Nanobody design against a Hyphomicrobiales IS110-like transposase protein

The target was the transposase IS110-like N-terminal domain-containing protein from Hyphomicrobiales.

Target sequence: MDEITRIGMDTSKHVFQLHGVNAAEEVVLRKKLRRSQMIAFFEQMPPTVIAIEACGGSHYWARFLSSFGHEVKLIAPQLAKVYVRRGKNDAADAEALCEAASRPTMRFVPVKTAEQQAALMLVGVRERLILNRIGLP

Starting nanobody, numbered sequentially along the chain: QVQLQESGGGLVQPGGSLRLSCAASGSISSYNALGWYRQPPGKQREWVATIRSSGSTSYADSVKGRFAISRDNAKNTVYLQMNDLKPEDTAVYYCNAASIYTSSWGQGTQVTVSS

Structure prediction before any mutation:
């Protein structure tokens, strides 16, 4: 059985695209998850390295996934773009994140604490909505 | 969200054992993950162990085989049994309860391993 050693995860509004490789860099996982499937999937998975593009929502997911023992690496969008070969879809973006995280010179964005993110919300965002608090009104 | 209070820390000689407890102010059964983290002097907080709602456990490589996480839902308490303690285990230990909606941390308990 090939054991997953690294996952690139592309997040969109409703879908989480996964691209996972084993130690030989062979693709052993390509999967889409809806938000409701995220908990069960990663809860059952042994601790794994997970690369996600840094954005407001990804910091929350990084903290949550880390609670299962996963090592979450956040990659700045401008750095992730270097690795997109044919990025017309979520699967290609997930593959690019997985590749980018393997590079020795990659510098990752530090995961913000909940307090740090709350401070940023007070400064400027009343906006948005976004649920960078992940799925709650 | 629950309030968490750690206890059981202290001074112990290398090779010794301690059991940390984390008492929750309410039910812990609704949380997806219960865990222990530690912050060594001058370093960032690092993950130590997790027990999931399924009952499965995971450990950082540096503590595998020496530490055991467990829980008692009836007492709303999480435990960390620490055996064969080493000076490198010196840190403030924090309990964490996490769900997709919220995360709660205790205030920490000091563990010092020194001869």
């Amino acid at each position: 059985m090939d054991e997953i050693t690294r996952i690139g995860m592309d997040t969109s509004k409703h879908v989480f695209q996964l691209h996972g490789v084993n130690a030989a860099e062979e693709v052993v996982l390509r999967k889409k998850l809806r938000r409701s499937q995220m908990i069960a999937f990663f809860e059952q998975m042994p601790p794994t390295v997970i690369a996600i593009e840094a954005c407001g929502g990804s910091h929350y997911w990084a903290r949550f996934l880390s609670s299962f023992g996963h090592e979450v690496k956040l990659i700045a969008p401008q750095l992730a773009k270097v690795y997109v070969r044919r990025g017309k879809n979520d699967a290609a973006d997930a593959e690019a994140l997985c590749e980018a995280a393997s590079r020795p010179t990659m510098r990752f964005v530090p995961v913000k604490t909940a307090e740090q993110q709350a401070a940023l919300m007070l400064v400027g965002v009343r906006e948005r909505l976004i649920l960078n608090r992940i799925g709650l009104p | 969200q629950v309030q968490l209070q750690e206890s059981g820390g202290g001074l112990v000689q290398p090779g010794g054992s301690l059991r940390l407890s984390c008492a929750a102010s309410g039910s812990i059964s609704s949380y997806n993950a219960l865990g222990w983290y530690r912050q060594p002097p001058g370093k960032q907080r690092e993950w130590v162990a997790t027990i999931r709602s399924s009952g499965s456990t995971s450990y950082a490589d540096s503590v595998k085989g020496r530490f055991a996480i467990s829980r008692d839902n009836a007492k709303n308490t999480v435990y960390l049994q620490m055996n064969d303690l080493k000076p490198e285990d010196t840190a403030v230990y924090y309990c964490n309860a996490a769900s997709i909606y919220t995360s709660s941390w205790g205030q920490g308990t000091q563990v010092t391993v020194s001869s």

All structures and binding changes described here were computed, not measured.

Round 1. The replacement was Ile100→Phe in the binder's CDR3, where isoleucine packed against the target's Ile39, Trp61 and Phe64 and its backbone hydrogen-bonded to Tyr60. According to the prediction, this made the binder better at holding the target, and it was carried forward. Phenylalanine kept those contacts and also reached Arg35, probably because its ring extended farther across this largely hydrophobic patch.

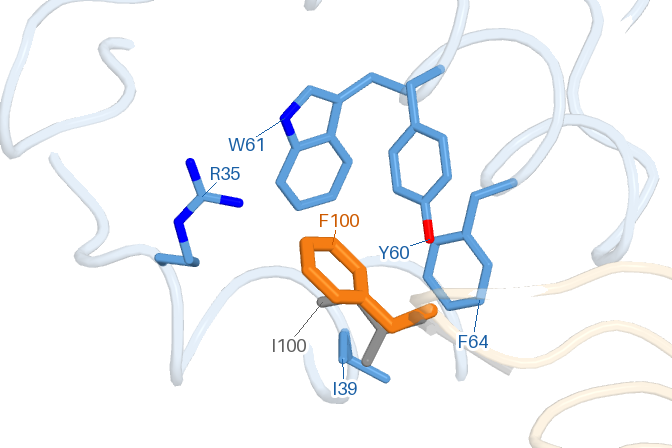
Ile100→Phe beside target Arg35, Ile39, Tyr60, Trp61 and Phe64, with the old side chain gray, the new one orange and target residues blue. Only one of the repeated predictions is pictured each time, with dashes for its possible hydrogen bonds; the description keeps to bonds found in a majority of the models.

Round 2. Ser54→Leu and Ser58→Leu in CDR2 came with Phe100→Leu. Ser54 had grazed target Glu43, Ser58 rested on Pro47, and Phe100 covered the hydrophobic patch. In the model, the combination appeared to impair binding, and it was dropped. Leu54 packed and hydrogen-bonded through its backbone to Glu43, Leu58 stayed on Pro47, and binder Arg52 gained a bond to the Met45 backbone. But Leu100 lost Arg35 and the Tyr60 bond, while binder Tyr37 and Thr50 lost their bonds to the backbone of Ser66 and Ser67. The losses presumably outweighed the gains.

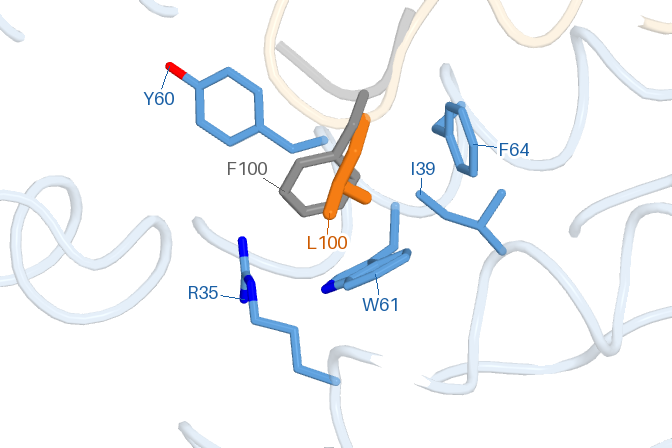
Phe100→Leu with target Arg35, Ile39, Tyr60, Trp61 and Phe64.

Round 3. Ala33→Gln changed a CDR1 residue that lay against target Ser67 and Phe68. Engineered into the best design so far, it sharply loosened predicted binding and was discarded. No reliable complex emerged. A methyl group nestled against a helix probably left little room for a longer, polar side chain.

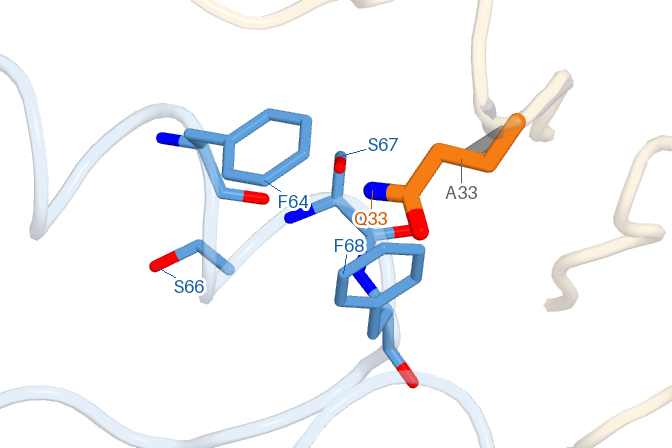
Ala33→Gln laid onto the earlier pose, near target Phe64, Ser67 and Phe68.

Round 4. Asn32→Asp, Ala98→Arg and Phe100→Pro were made together. Asn32 had packed on target Phe64 and Phe68, Ala98 just brushed Ser67, and Phe100 lay on the patch around Ile39. The prediction made this binder far worse at holding the target, and it was set aside. It had no convincing placement, and each change was suspect: a charge beside aromatic rings, a long side chain in place of a methyl, and a proline restricting the CDR3 backbone.

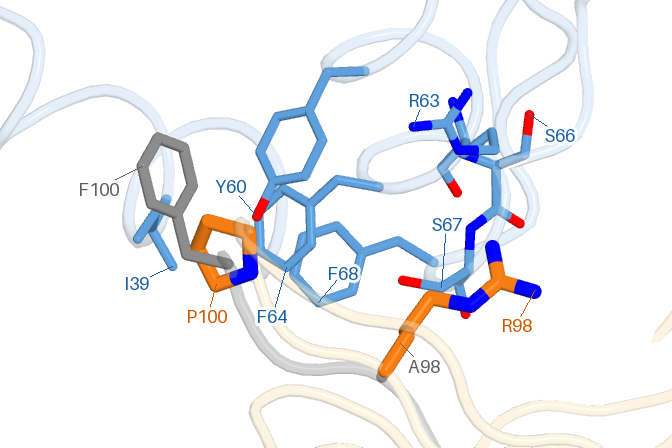
Phe100→Pro and Ala98→Arg laid onto the earlier pose, near target Ile39, Tyr60, Phe64 and Ser67.

Round 5. Ala98→Leu, at the light contact with target Ser67, was paired with Phe100→Leu on the hydrophobic patch. The pair appeared to impair modelled binding severely and was not kept. The binder's position became uncertain. Because Leu100 had still allowed a defined complex in round 2, crowding at position 98 was the likelier cause, though it was not tested alone.

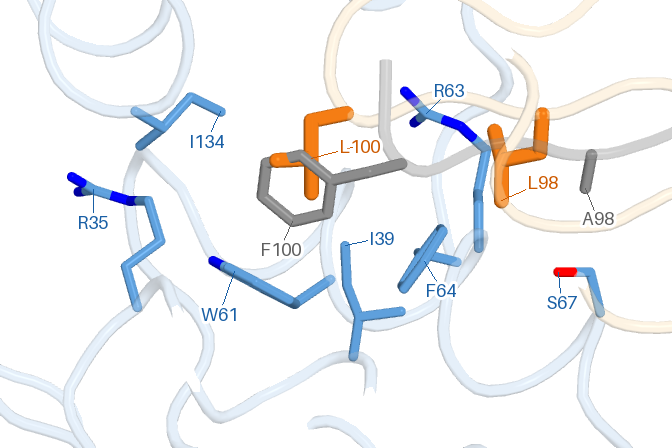
Phe100→Leu and Ala98→Leu with target Ile39, Trp61, Phe64 and Ser67.

Round 6. Asn96→Arg altered a CDR3 residue that made only glancing contact with target Ser67. The replacement greatly loosened predicted binding and was rejected. With no dependable structure to inspect, I could only infer that arginine's length or charge fitted poorly so near the helix. A faint contact need not mean spare room.

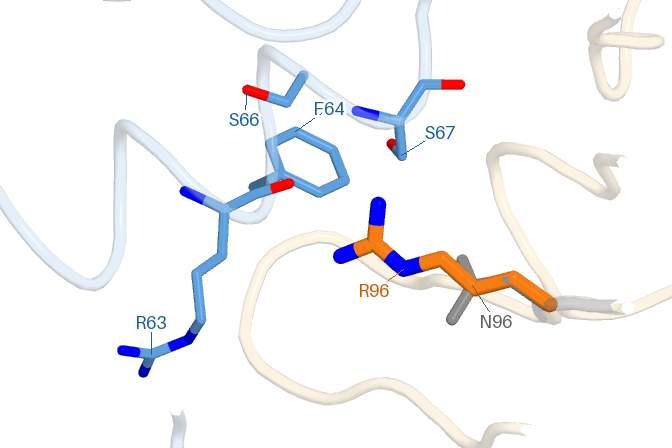
Asn96→Arg laid onto the earlier pose, near target Arg63, Ser66 and Ser67.

Round 7. Thr50→Ser, Ser53→His and Ser54→Asn all fell in CDR2. Thr50 had hydrogen-bonded to the target's Ser67 backbone and packed on Phe68; Ser53 bonded to Glu43, which Ser54 only skimmed. According to the prediction, the binder now held the target better, and this became the best design so far. Ser50 kept the Ser67 bond but gave up Phe68. His53 and Asn54 both bonded to Glu43 through their backbones, Asn54 also packed against it, and Arg52 gained the bond to the Met45 backbone. A closer fit around Glu43 may have compensated for the loss of the Tyr37 bond to Ser66, but no single replacement could be credited.

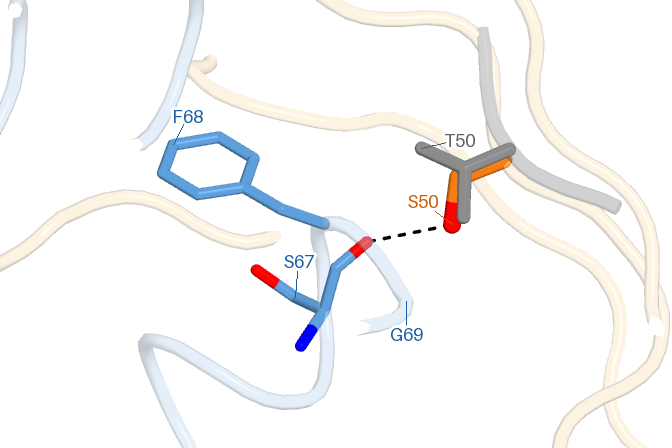
Thr50→Ser with target Ser67, Phe68 and Gly69.

Round 8. His53→Lys changed a residue whose backbone bonded to target Glu43. Modelled binding appeared essentially unaffected, and histidine was retained. Lysine made the same bond, with no salt bridge to the glutamate. A contact made through the main chain would explain why the side chain mattered little.

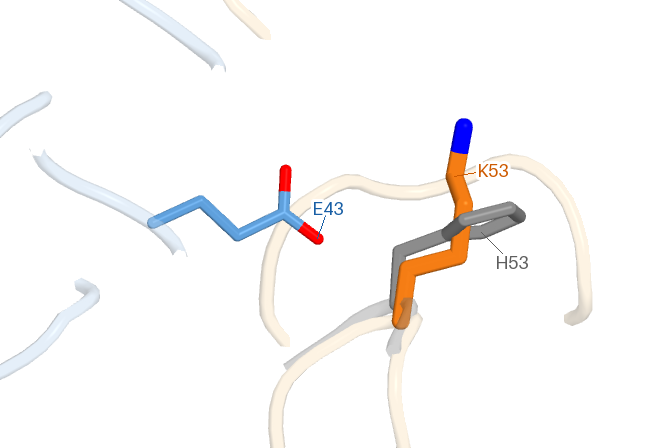
His53→Lys with target Glu43.

Round 9. Ala98→Pro was tried alone, at the slight contact with target Ser67. Introduced into the best design so far, it drastically loosened predicted binding, so alanine stayed. The model found no trustworthy pose. Proline adds bulk and constrains the backbone, so together with the arginine and leucine variants this suggested a tight site that also depended on the shape of CDR3.

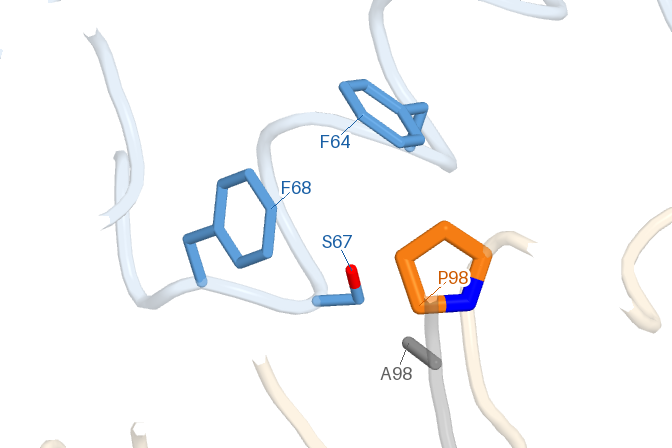
Ala98→Pro with target Phe64, Ser67 and Phe68.

Round 10. Ser50→Phe and Ser58→Gly replaced the serines that bonded to the target's Ser67 backbone and rested on Pro47, respectively. The binder was predicted to be much worse at holding the target, and the pair was dropped. The pose shifted: Phe50 lay on Pro46 and Pro47, and Gly58 made no consistent contact. Binder Trp47 moved from Gly69 to Pro46, Asn32 moved from Phe64 to Ser67, and Ala33 lost Ser67. A ring with no hydroxyl plausibly could not fit where serine had bonded, though glycine may have contributed.

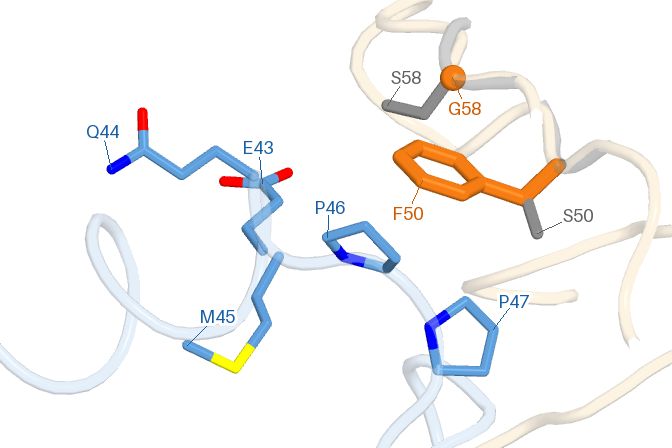
Ser50→Phe and Ser58→Gly, with the old binder laid onto the new pose, near target Glu43, Pro46 and Pro47.

Round 11. Asn32→Thr, Ser50→Glu and Thr102→Leu were combined. Asn32 had lain against target Phe64 and Phe68, Ser50 bonded to the Ser67 backbone, and Thr102 had no regular partner. The set appeared to impair modelled binding badly and was abandoned. No credible arrangement was found. Glutamate would be a poor partner for a backbone carbonyl, but the other changes could not be cleared.

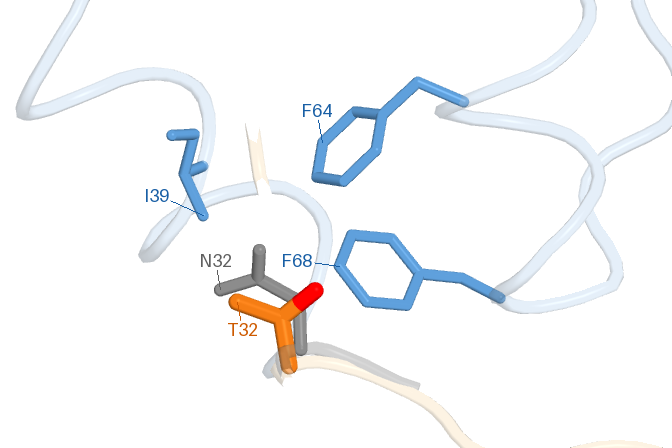
Asn32→Thr laid onto the earlier pose, near target Ile39, Phe64 and Phe68.

Round 12. Arg52→Phe came with Ala98→His and Phe100→Ile. Arg52 had bonded to the backbone of target Glu43, Met45 and Phe68 and packed on Glu43 and Phe68; Ala98 brushed Ser67, and Phe100 covered the hydrophobic patch. Together they loosened predicted binding greatly and were not adopted. The complex was left unresolved. Isoleucine had been tolerated in the starting design, which pointed toward the loss of arginine's hydrogen-bond donors, added bulk at 98, or both.

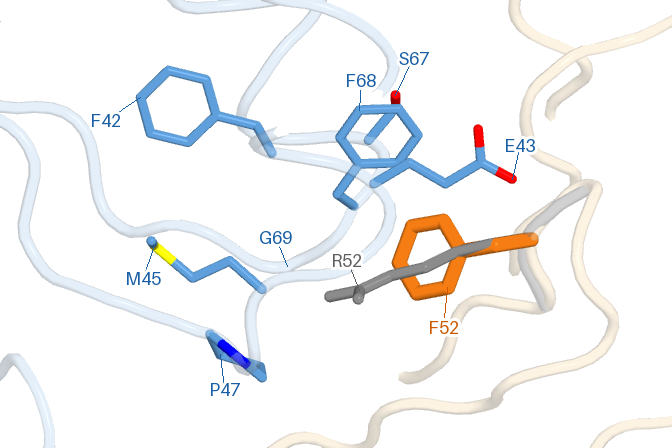
Arg52→Phe laid onto the earlier pose, near target Glu43, Met45 and Phe68.

Round 13. Thr102→Phe changed a CDR3 residue with no steady hold on the target. According to the prediction, the binder was about as good at holding the target as before, and threonine stayed. The ring only grazed target Tyr60, probably burying too little surface to matter.

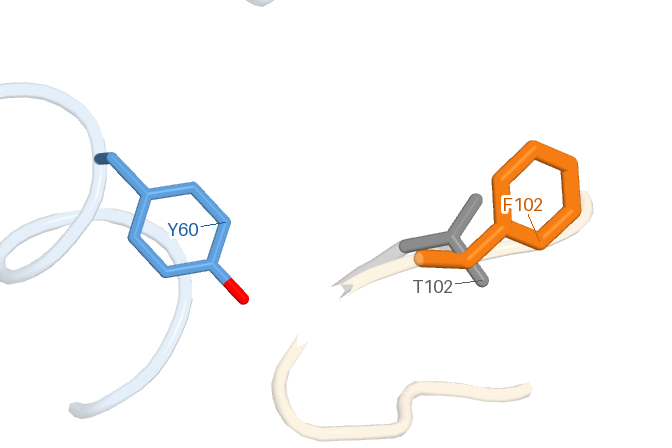
Thr102→Phe with target Tyr60.

Round 14. Ser50→Asn, Arg52→Tyr and Ser56→His were made in CDR2. Ser50 had bonded to the target's Ser67 backbone, Arg52 to that of Glu43, Met45 and Phe68, and Ser56 lightly touched Glu43. Modelled binding appeared severely impaired, and the set was discarded. The binder could not be placed with confidence. Tyrosine was unlikely to reproduce arginine's spread of hydrogen bonds, and asparagine may have crowded position 50, but their effects were not separated.

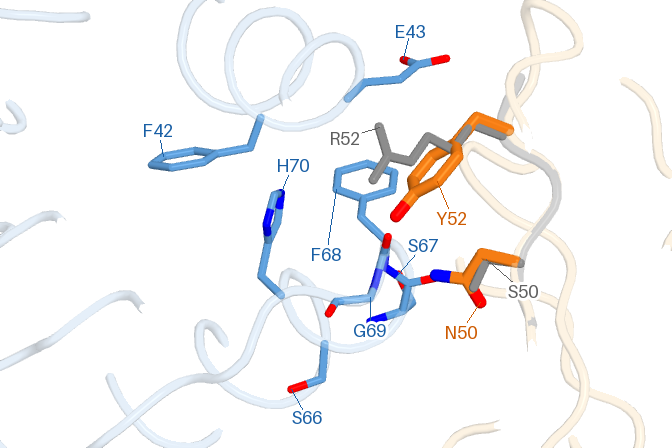
Arg52→Tyr and Ser50→Asn laid onto the earlier pose, near target Glu43, Ser67 and Phe68.

Round 15. Thr57→Ile in CDR2 was paired with Phe100→Met. Thr57 had no lasting target contact, while Phe100 packed on Arg35, Ile39, Tyr60, Trp61 and Phe64 and bonded through its backbone to Tyr60. Built into the best design so far, the pair tightened predicted binding and was kept. Ile57 likewise made no steady contact, and Met100 retained only the Ile39 packing and the Tyr60 bond. The contacts did not explain the gain, and neither replacement was tested alone.

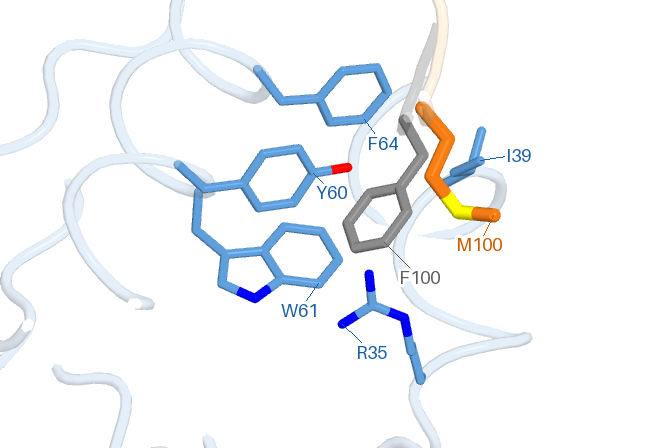
Phe100→Met with target Arg35, Ile39, Tyr60, Trp61 and Phe64.

The round 15 design was the best overall, differing from the start by Thr50→Ser, Ser53→His, Ser54→Asn, Thr57→Ile and Ile100→Met. Its predicted binding was far better than the starting nanobody's, although confidence in the modelled interface was only moderate.

Final sequence: QVQLQESGGGLVQPGGSLRLSCAASGSISSYNALGWYRQPPGKQREWVASIRHNGSISYADSVKGRFAISRDNAKNTVYLQMNDLKPEDTAVYYCNAASMYTSSWGQGTQVTVSS

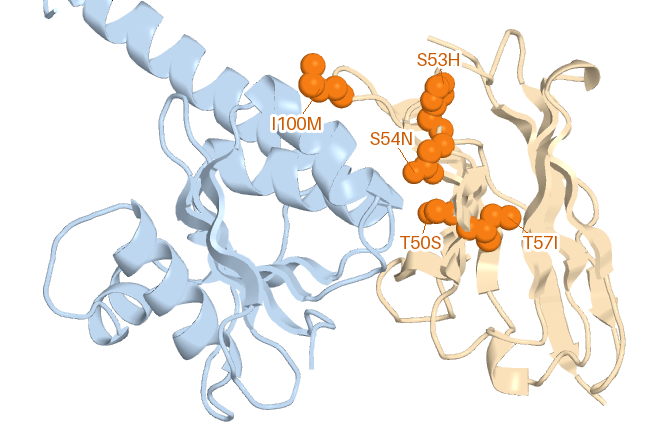
The final complex, with the target pale blue, the binder pale orange and side chains that differ from the start as orange spheres.

Against this target, the predictions favored a binder that combined hydrogen bonds to exposed backbone with close packing on the helices. Arg52 reached the backbone of target Glu43, Met45 and Phe68, a small hydroxyl side chain at 50 reached that of Ser67, and the main chain at 53 and 54 engaged Glu43. Position 100 suited a hydrophobic side chain on Ile39, with its backbone bonded to Tyr60; phenylalanine and methionine each featured in a predicted gain. Binder Asn32 and Ala33 fitted against the Phe64 to Phe68 stretch, while Trp47 and Ser58 rested on Gly69 and Pro47.

The predictions favored keeping Ala33, Asn96 and Ala98 compact, since glutamine, arginine and proline, respectively, each sufficed to lose the pose. They also argued against larger residues at 50, aromatics at 52 and changes at 32, though only from combined replacements. Lysine at 53 and phenylalanine at 102 were tolerated but offered no predicted advantage.